Side-chain swaps in a minibinder against UPF0102 protein GJ672_07755

The target is UPF0102 protein GJ672_07755 from Gammaproteobacteria.

Target sequence: MTGRRSGDIGRAAEDRALAHLQAAGLTLRERNFRLRRGEIDLVMQDGDEIAFVEVRARQPGQFGDGVESITRGKRSRLVAAAAGWLQRQHGEPATRFDVVAVSPDGAIEWIVDAFRADD

Starting binder sequence: RRRRRRRHRQFMDVALELLDDDDDEAFEIIRYAIRRAYRRYRDFIPDDKIREIRDFLRNRDRRLRKAILREIVEFLRRLD

The two are predicted to dock like this:
Amino acid sequence: MTGRRSGDIGRAAEDRALAHLQAAGLTLRERNFRLRRGEIDLVMQDGDEIAFVEVRARQPGQFGDGVESITRGKRSRLVAAAAGWLQRQHGEPATRFDVVAVSPDGAIEWIVDAFRADD
Amino acid sequence: RRRRRRRHRQFMDVALELLDDDDDEAFEIIRYAIRRAYRRYRDFIPDDKIREIRDFLRNRDRRLRKAILREIVEFLRRLD
Repeated sequence: MTGRRSGDIGRAAEDRALAHLQAAGLTLRERNFRLRRGEIDLVMQDGDEIAFVEVRARQPGQFGDGVESITRGKRSRLVAAAAGWLQRQHGEPATRFDVVAVSPDGAIEWIVDAFRADD
Repeated sequence: RRRRRRRHRQFMDVALELLDDDDDEAFEIIRYAIRRAYRRYRDFIPDDKIREIRDFLRNRDRRLRKAILREIVEFLRRLD
């Protein structure tokens, strides 16, 4: 189980999340979008809406929604990166922020509009 | 309606955090937040504020914009 391949584990979780979202009908707009102030793992198109997706690799035994695992600082960085991405686009699409948690066994928990609970 | 207000506030909160930053990335993030709020809530914005926001969105002078940006961001953040 253990390996010094944290990049490989993160990429594997991201690949699983992407495949899950694509199977649900979303299409990939951009992957690993980075600014100085933040980053977005996956930018997905869901109909007329853009979903900015944070992918989390769960530790064994972790349960619950992904909202409580995202700090206020990380939330701010995700929103900043989303603003930067959106500034590059035509129009003003509707947006949301999702979390996809990937368990060690590959199980997916997809939390649509994950920041709703903090509002 | 409540959900839309929450997302508006998220972008405006980030803009408030960046008001003192001088770099191009911060400015573009703030500009997006202001443009988004303006387009979503313009029916609730007094005419004198509409002119001010529109002039900002067209004006690229960042030094003057810090003073104006704070006023605009504070105003737009208060919109529910």

All structures and binding effects described here are computed, and none has been measured.

Swapping binder glutamine 10 to glutamate leaves predicted binding to the target essentially unchanged. In helix 1, Gln10 rests against target Val79 and Phe115. Glutamate keeps Val79 and trades Phe115 for a salt bridge to target Arg75, so gain and loss may cancel. The starting design remains the incumbent, the best design so far and the parent of the next mutant.

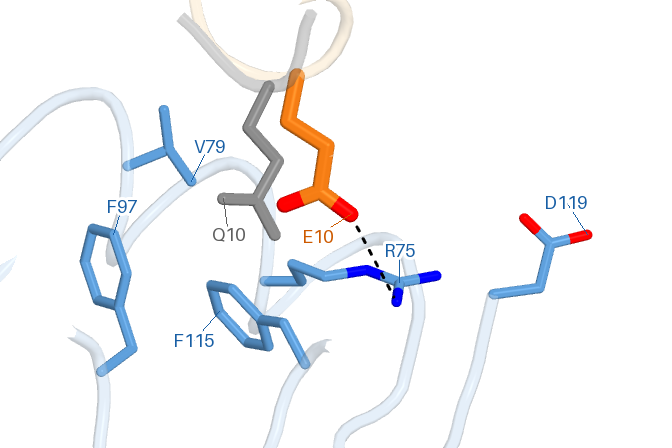
Glutamine 10 (gray) to glutamate (orange), with target residues including Arg75, Val79 and Phe115 in blue. Only one of the repeated predictions is pictured each time, with dashes for its possible hydrogen bonds; the text goes by what most predictions agree on, which may be fewer bonds.

Following swaps of valine 14 to tyrosine and arginine 39 to tyrosine, predicted binding is greatly reduced. Binder Val14 sits against target Ser76, Val79 and Ala80, while Arg39 in helix 2 meets target Glu92. The mutant cannot be placed reliably on the target. A ring may be too bulky for the valine's site, but neither swap is tested alone, and both are discarded.

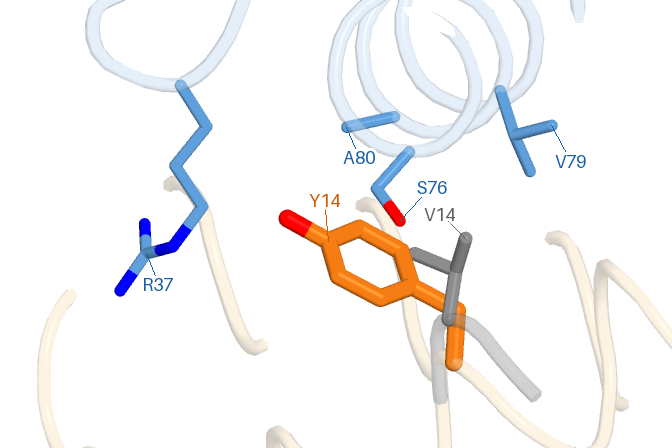
Valine 14 to tyrosine, with target Arg37, Ser76, Val79 and Ala80.

With arginine 7 to histidine and glutamine 10 to valine introduced, computed affinity holds steady. His7 preserves the arginine's hydrogen bond to the target Thr95 backbone and its contact with Arg96, and replaces the salt bridge to target Asp113 with a hydrogen bond. Val10 retains target Val79 but not Phe115. The surviving contacts apparently suffice, and the incumbent stays.

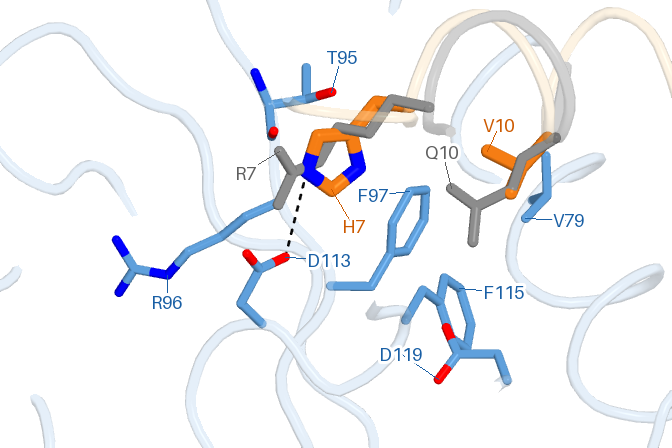
Arginine 7 to histidine and glutamine 10 to valine, with target Val79, Thr95, Arg96, Asp113 and Phe115.

Swapping aspartate 23 to methionine is predicted to weaken binding severely. From the loop between the binder's first two helices, Asp23 forms salt bridges with target Arg36 and Arg37. Uncharged methionine can make neither, which plausibly explains why no convincing complex emerges. Aspartate is retained.

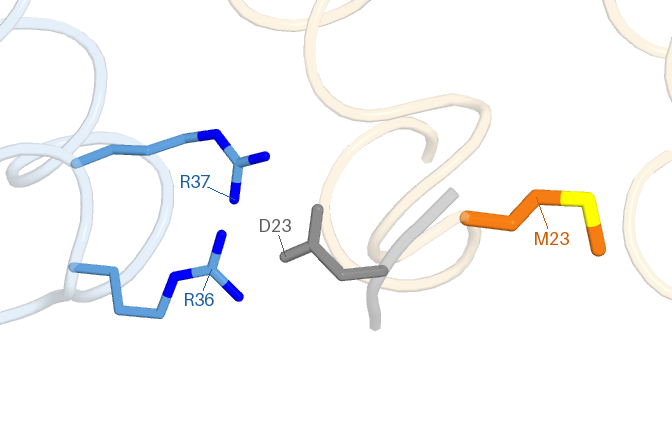
Aspartate 23 to methionine, with the mutant overlaid on the earlier pose beside target Arg36 and Arg37.

After swaps of glutamine 10 to serine and alanine 26 to leucine, modelled binding is sharply reduced. Binder Ala26, in helix 2, only grazes target Arg37, and the mutant's placement is uncertain. Since position 10 has accepted other residues, crowding by leucine is the likelier cause, though this pair cannot establish it. Neither swap is kept.

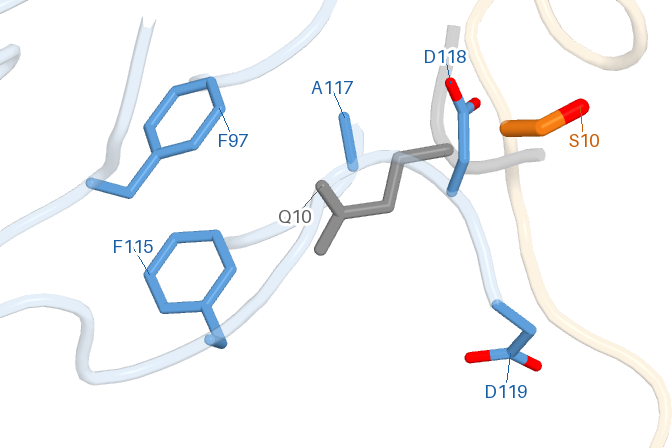
Glutamine 10 to serine, with target Phe97, Phe115 and Asp119.

With phenylalanine 11 to tyrosine and glutamate 17 to proline in place, predicted affinity stays about level. Binder Phe11 lies on a hydrophobic patch of target Val79, Ala82, Ala83 and Leu86, of which tyrosine keeps Val79 and Ala83. Proline gives up a hydrogen bond to target Ser76. Binder Arg6 and Arg7 lose links to target Asp119 and Asp113, respectively, while binder Arg31 gains target Gln87. The Ser76 bond thus seems dispensable, but the incumbent stands.

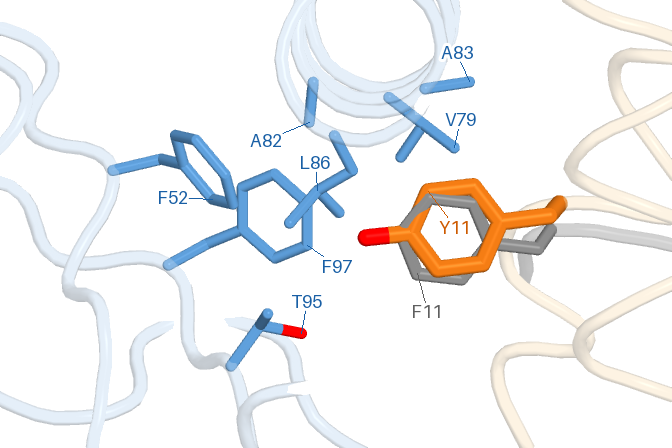
Phenylalanine 11 to tyrosine, with target Val79, Ala82, Ala83 and Leu86.

Swapping arginine 4 to glutamine strengthens predicted binding. Arg4, in helix 1, has no lasting contact with the target, and glutamine only brushes target Ala94 and Thr95. So light a touch hardly explains the gain; easing charge repulsion in the binder's arginine-rich N terminus may contribute. This mutant becomes the incumbent.

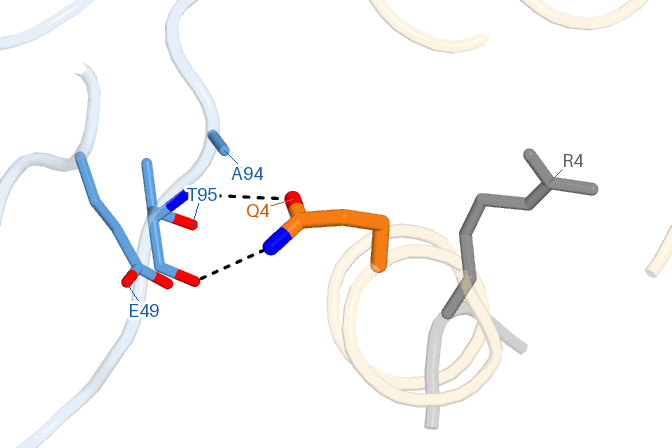
Arginine 4 to glutamine, with target Glu49, Ala94 and Thr95.

Following swaps of glutamine 4 to tyrosine and arginine 35 to threonine, computed binding is reduced. Neither new side chain engages the target, so the light touch of Gln4 disappears, as do the hydrogen bond from binder Arg35 to target Gln87 and its salt bridge to Glu92. Gains elsewhere, including a bridge from binder Arg7 to target Glu49, do not compensate. The loss cannot be assigned to either swap, and both are dropped.

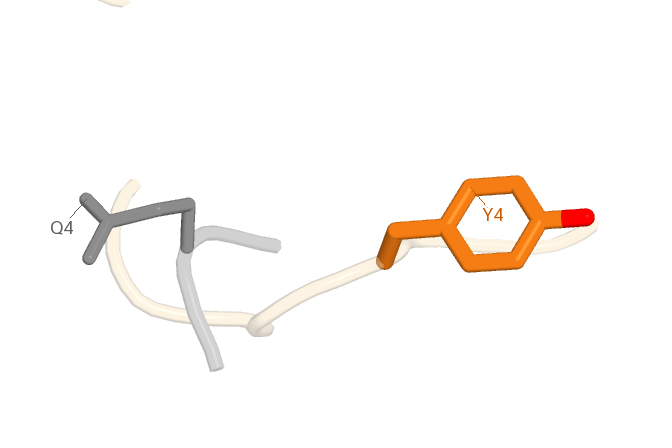
Glutamine 4 to tyrosine, with the old binder overlaid on the new pose.

With arginine 35 to tyrosine introduced, modelled affinity holds steady. This helix 2 position again loses its bonds to target Gln87 and Glu92, and the ring merely skims the latter, while binder Arg36 gains a hydrogen bond to the target Pro93 backbone. Binder Arg35 therefore appears replaceable, although the incumbent keeps it.

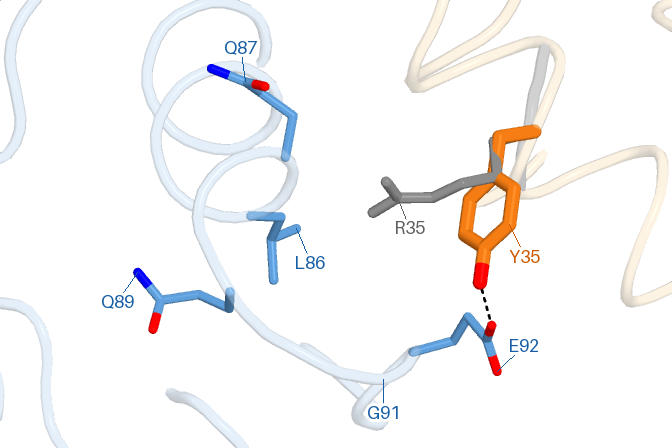
Arginine 35 to tyrosine, with target Leu86, Gln87 and Glu92.

Swapping isoleucine 29 to tryptophan is expected to weaken binding drastically. Ile29, in helix 2, fits against target Ala80 and Ala83, whose small side chains let the helices approach closely. An indole probably cannot fit that gap, and the mutant finds no dependable binding position. Isoleucine stays.

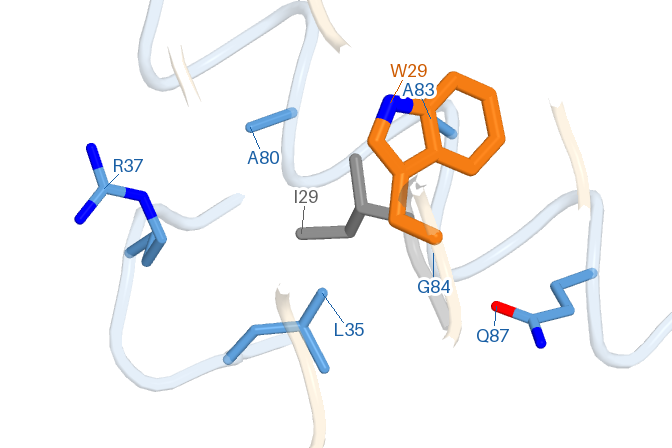
Isoleucine 29 to tryptophan, with target Ala80, Ala83, Gly84 and Gln87.

Following swaps of glutamate 74 to arginine and arginine 78 to alanine, predicted binding is enhanced. Both positions lie in binder helix 4 and make no persistent target contact before or after. A salt bridge appears between binder Arg9 and target Asp119, but the effect is presumably indirect, and neither swap can be credited alone. Both join Gln4 in the new incumbent.

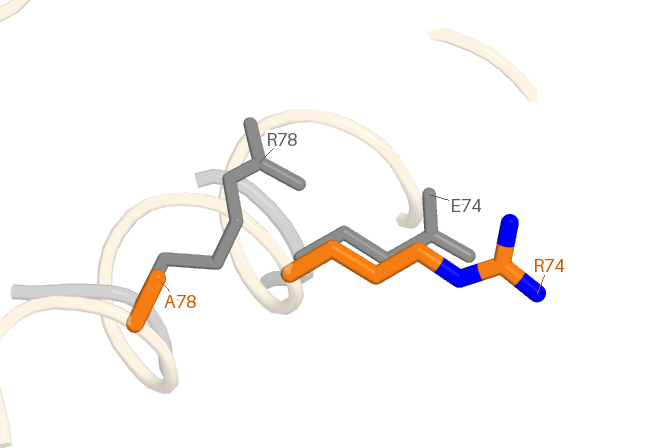
Glutamate 74 to arginine and arginine 78 to alanine, with no target residue near enough to draw.

With arginine 31 to threonine introduced, computed affinity is about the same. In helix 2, threonine settles against target Gln87, which arginine only grazes. Binder Gln10 gains a hydrogen bond to the target Phe115 backbone, while binder Arg9 loses its bridge to target Asp119. These shifts may balance, and the swap is not adopted.

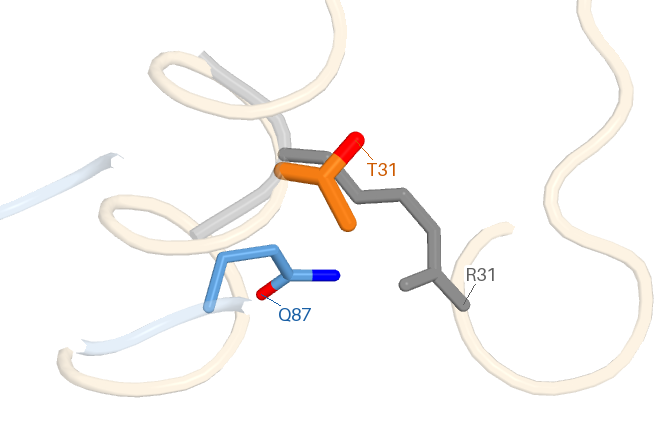
Arginine 31 to threonine, with target Gln87.

Swapping alanine 26 to lysine greatly weakens predicted binding. Lysine makes no stable target contact, and neighboring binder Glu25 loses its packing and salt bridge with target Arg37. Together with the earlier leucine mutant, this suggests that position 26 must stay small, with positive charge perhaps an added burden beside that arginine. Alanine is retained.

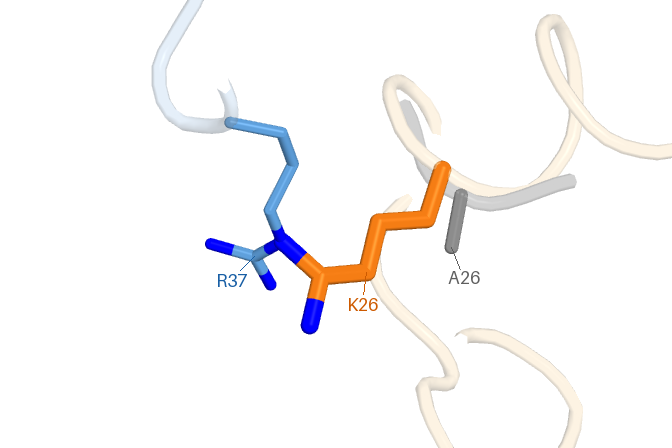
Alanine 26 to lysine, with target Arg37.

After a swap of arginine 9 to phenylalanine, modelled binding is much reduced. Arg9, in helix 1, lies against target Asp119 and pairs with its charge, whereas the ring finds no partner. Binder Arg3 also loses its hold on target Glu49 and Asp113. Because the Thr31 mutant sheds the Asp119 bridge without evident cost, this wider loosening may matter more than that bridge alone. The swap is rejected.

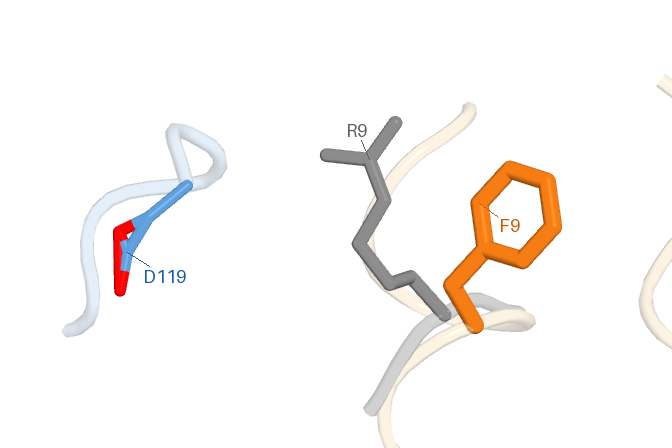
Arginine 9 to phenylalanine, with target Asp119.

With glutamine 10 to glutamate and arginine 63 to aspartate introduced, predicted affinity falls. Binder Gln10 now touches target Val79 and Phe97; glutamate keeps Val79 and again bridges to target Arg75. Binder loop position 63 makes no steady contact either way. Binder Arg3 and Arg9 lose bridges to target Glu49 and Asp119, and binder Arg7 leaves target Phe97. The earlier tolerance of Glu10 points tentatively to Asp63 or the combination, and neither swap is kept.

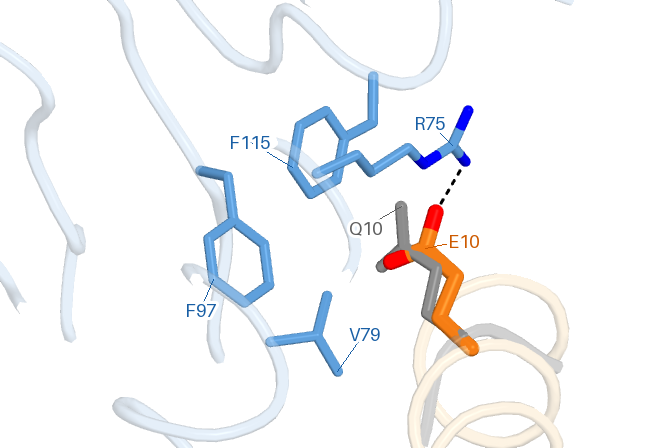
Glutamine 10 to glutamate, with target Arg75, Val79, Phe97 and Phe115.

Swapping aspartate 21 to glutamate and arginine 60 to glycine is computed to weaken binding severely. Binder Asp21 lies against target Arg37 and forms a salt bridge with it, but the longer glutamate does neither, and contacts along helix 1 rearrange. Binder position 60, also in a loop, engages no target residue. Side-chain length may matter at 21, or glycine may loosen the fold; the pair cannot distinguish these. The incumbent stays.

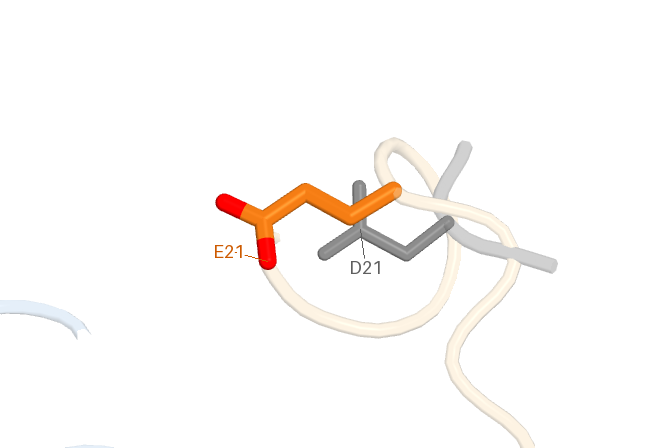
Aspartate 21 to glutamate, with the old binder overlaid on the new pose.

Following swaps of glutamine 10 to glutamate and aspartate 80 to valine, predicted binding is essentially unaltered. Glu10 keeps target Val79 and exchanges Phe97 for Phe115, while the binder's terminal residue 80 remains uninvolved. Binder Gln4 and Arg36 gain hydrogen bonds to the target backbone at Thr95 and Pro93, perhaps offsetting the bridges that binder Arg3 and Arg6 lose to target Asp113. Neither swap is carried forward.

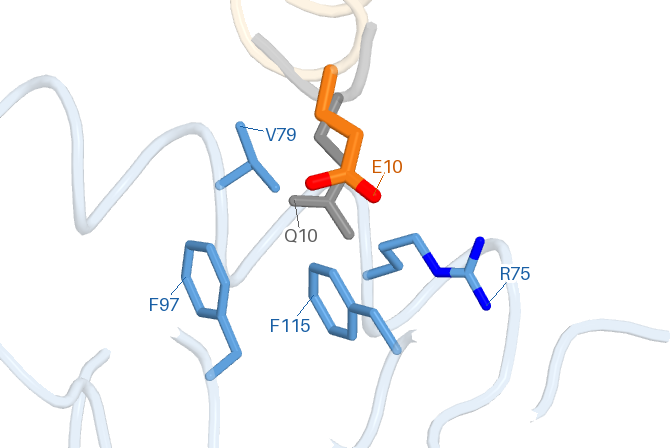
Glutamine 10 to glutamate, shown beside target Arg75, Val79, Phe97 and Phe115.

The best design overall carries arginine 4 to glutamine, glutamate 74 to arginine and arginine 78 to alanine. It is predicted to bind better than the starting design, through a confidently modelled interface.

Final binder sequence: RRRQRRRHRQFMDVALELLDDDDDEAFEIIRYAIRRAYRRYRDFIPDDKIREIRDFLRNRDRRLRKAILREIVRFLRALD

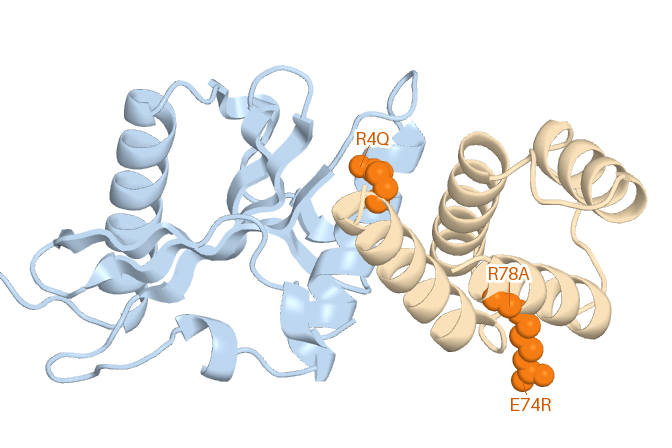
The final complex, with the target pale blue, the binder pale orange and the side chains that differ from the start as orange spheres.

The predictions favor a binder that covers the target helix from Val79 to Leu86 with closely fitting hydrophobic groups: aromatic rings at binder positions 11 and 32, and modest branched side chains at 14 and 29. They also favor acidic binder residues Asp21, Asp23 and Glu25 facing target Arg36 and Arg37, with a small alanine at 26. Binder arginines 3, 6, 7 and 9 complement target Glu49, Asp113 and Asp119, while binder Glu28 and Arg39 supply polar partners for target Gln87 and Glu92. Binder positions 10, 17, 31 and 35 appear tolerant. The models disfavor bulk at 26, 29 and possibly 14, hydrophobic replacements for Asp23 or Arg9, and perhaps a longer acid at 21. The predicted gains come from the rim of the interface and beyond, with its central residues left intact.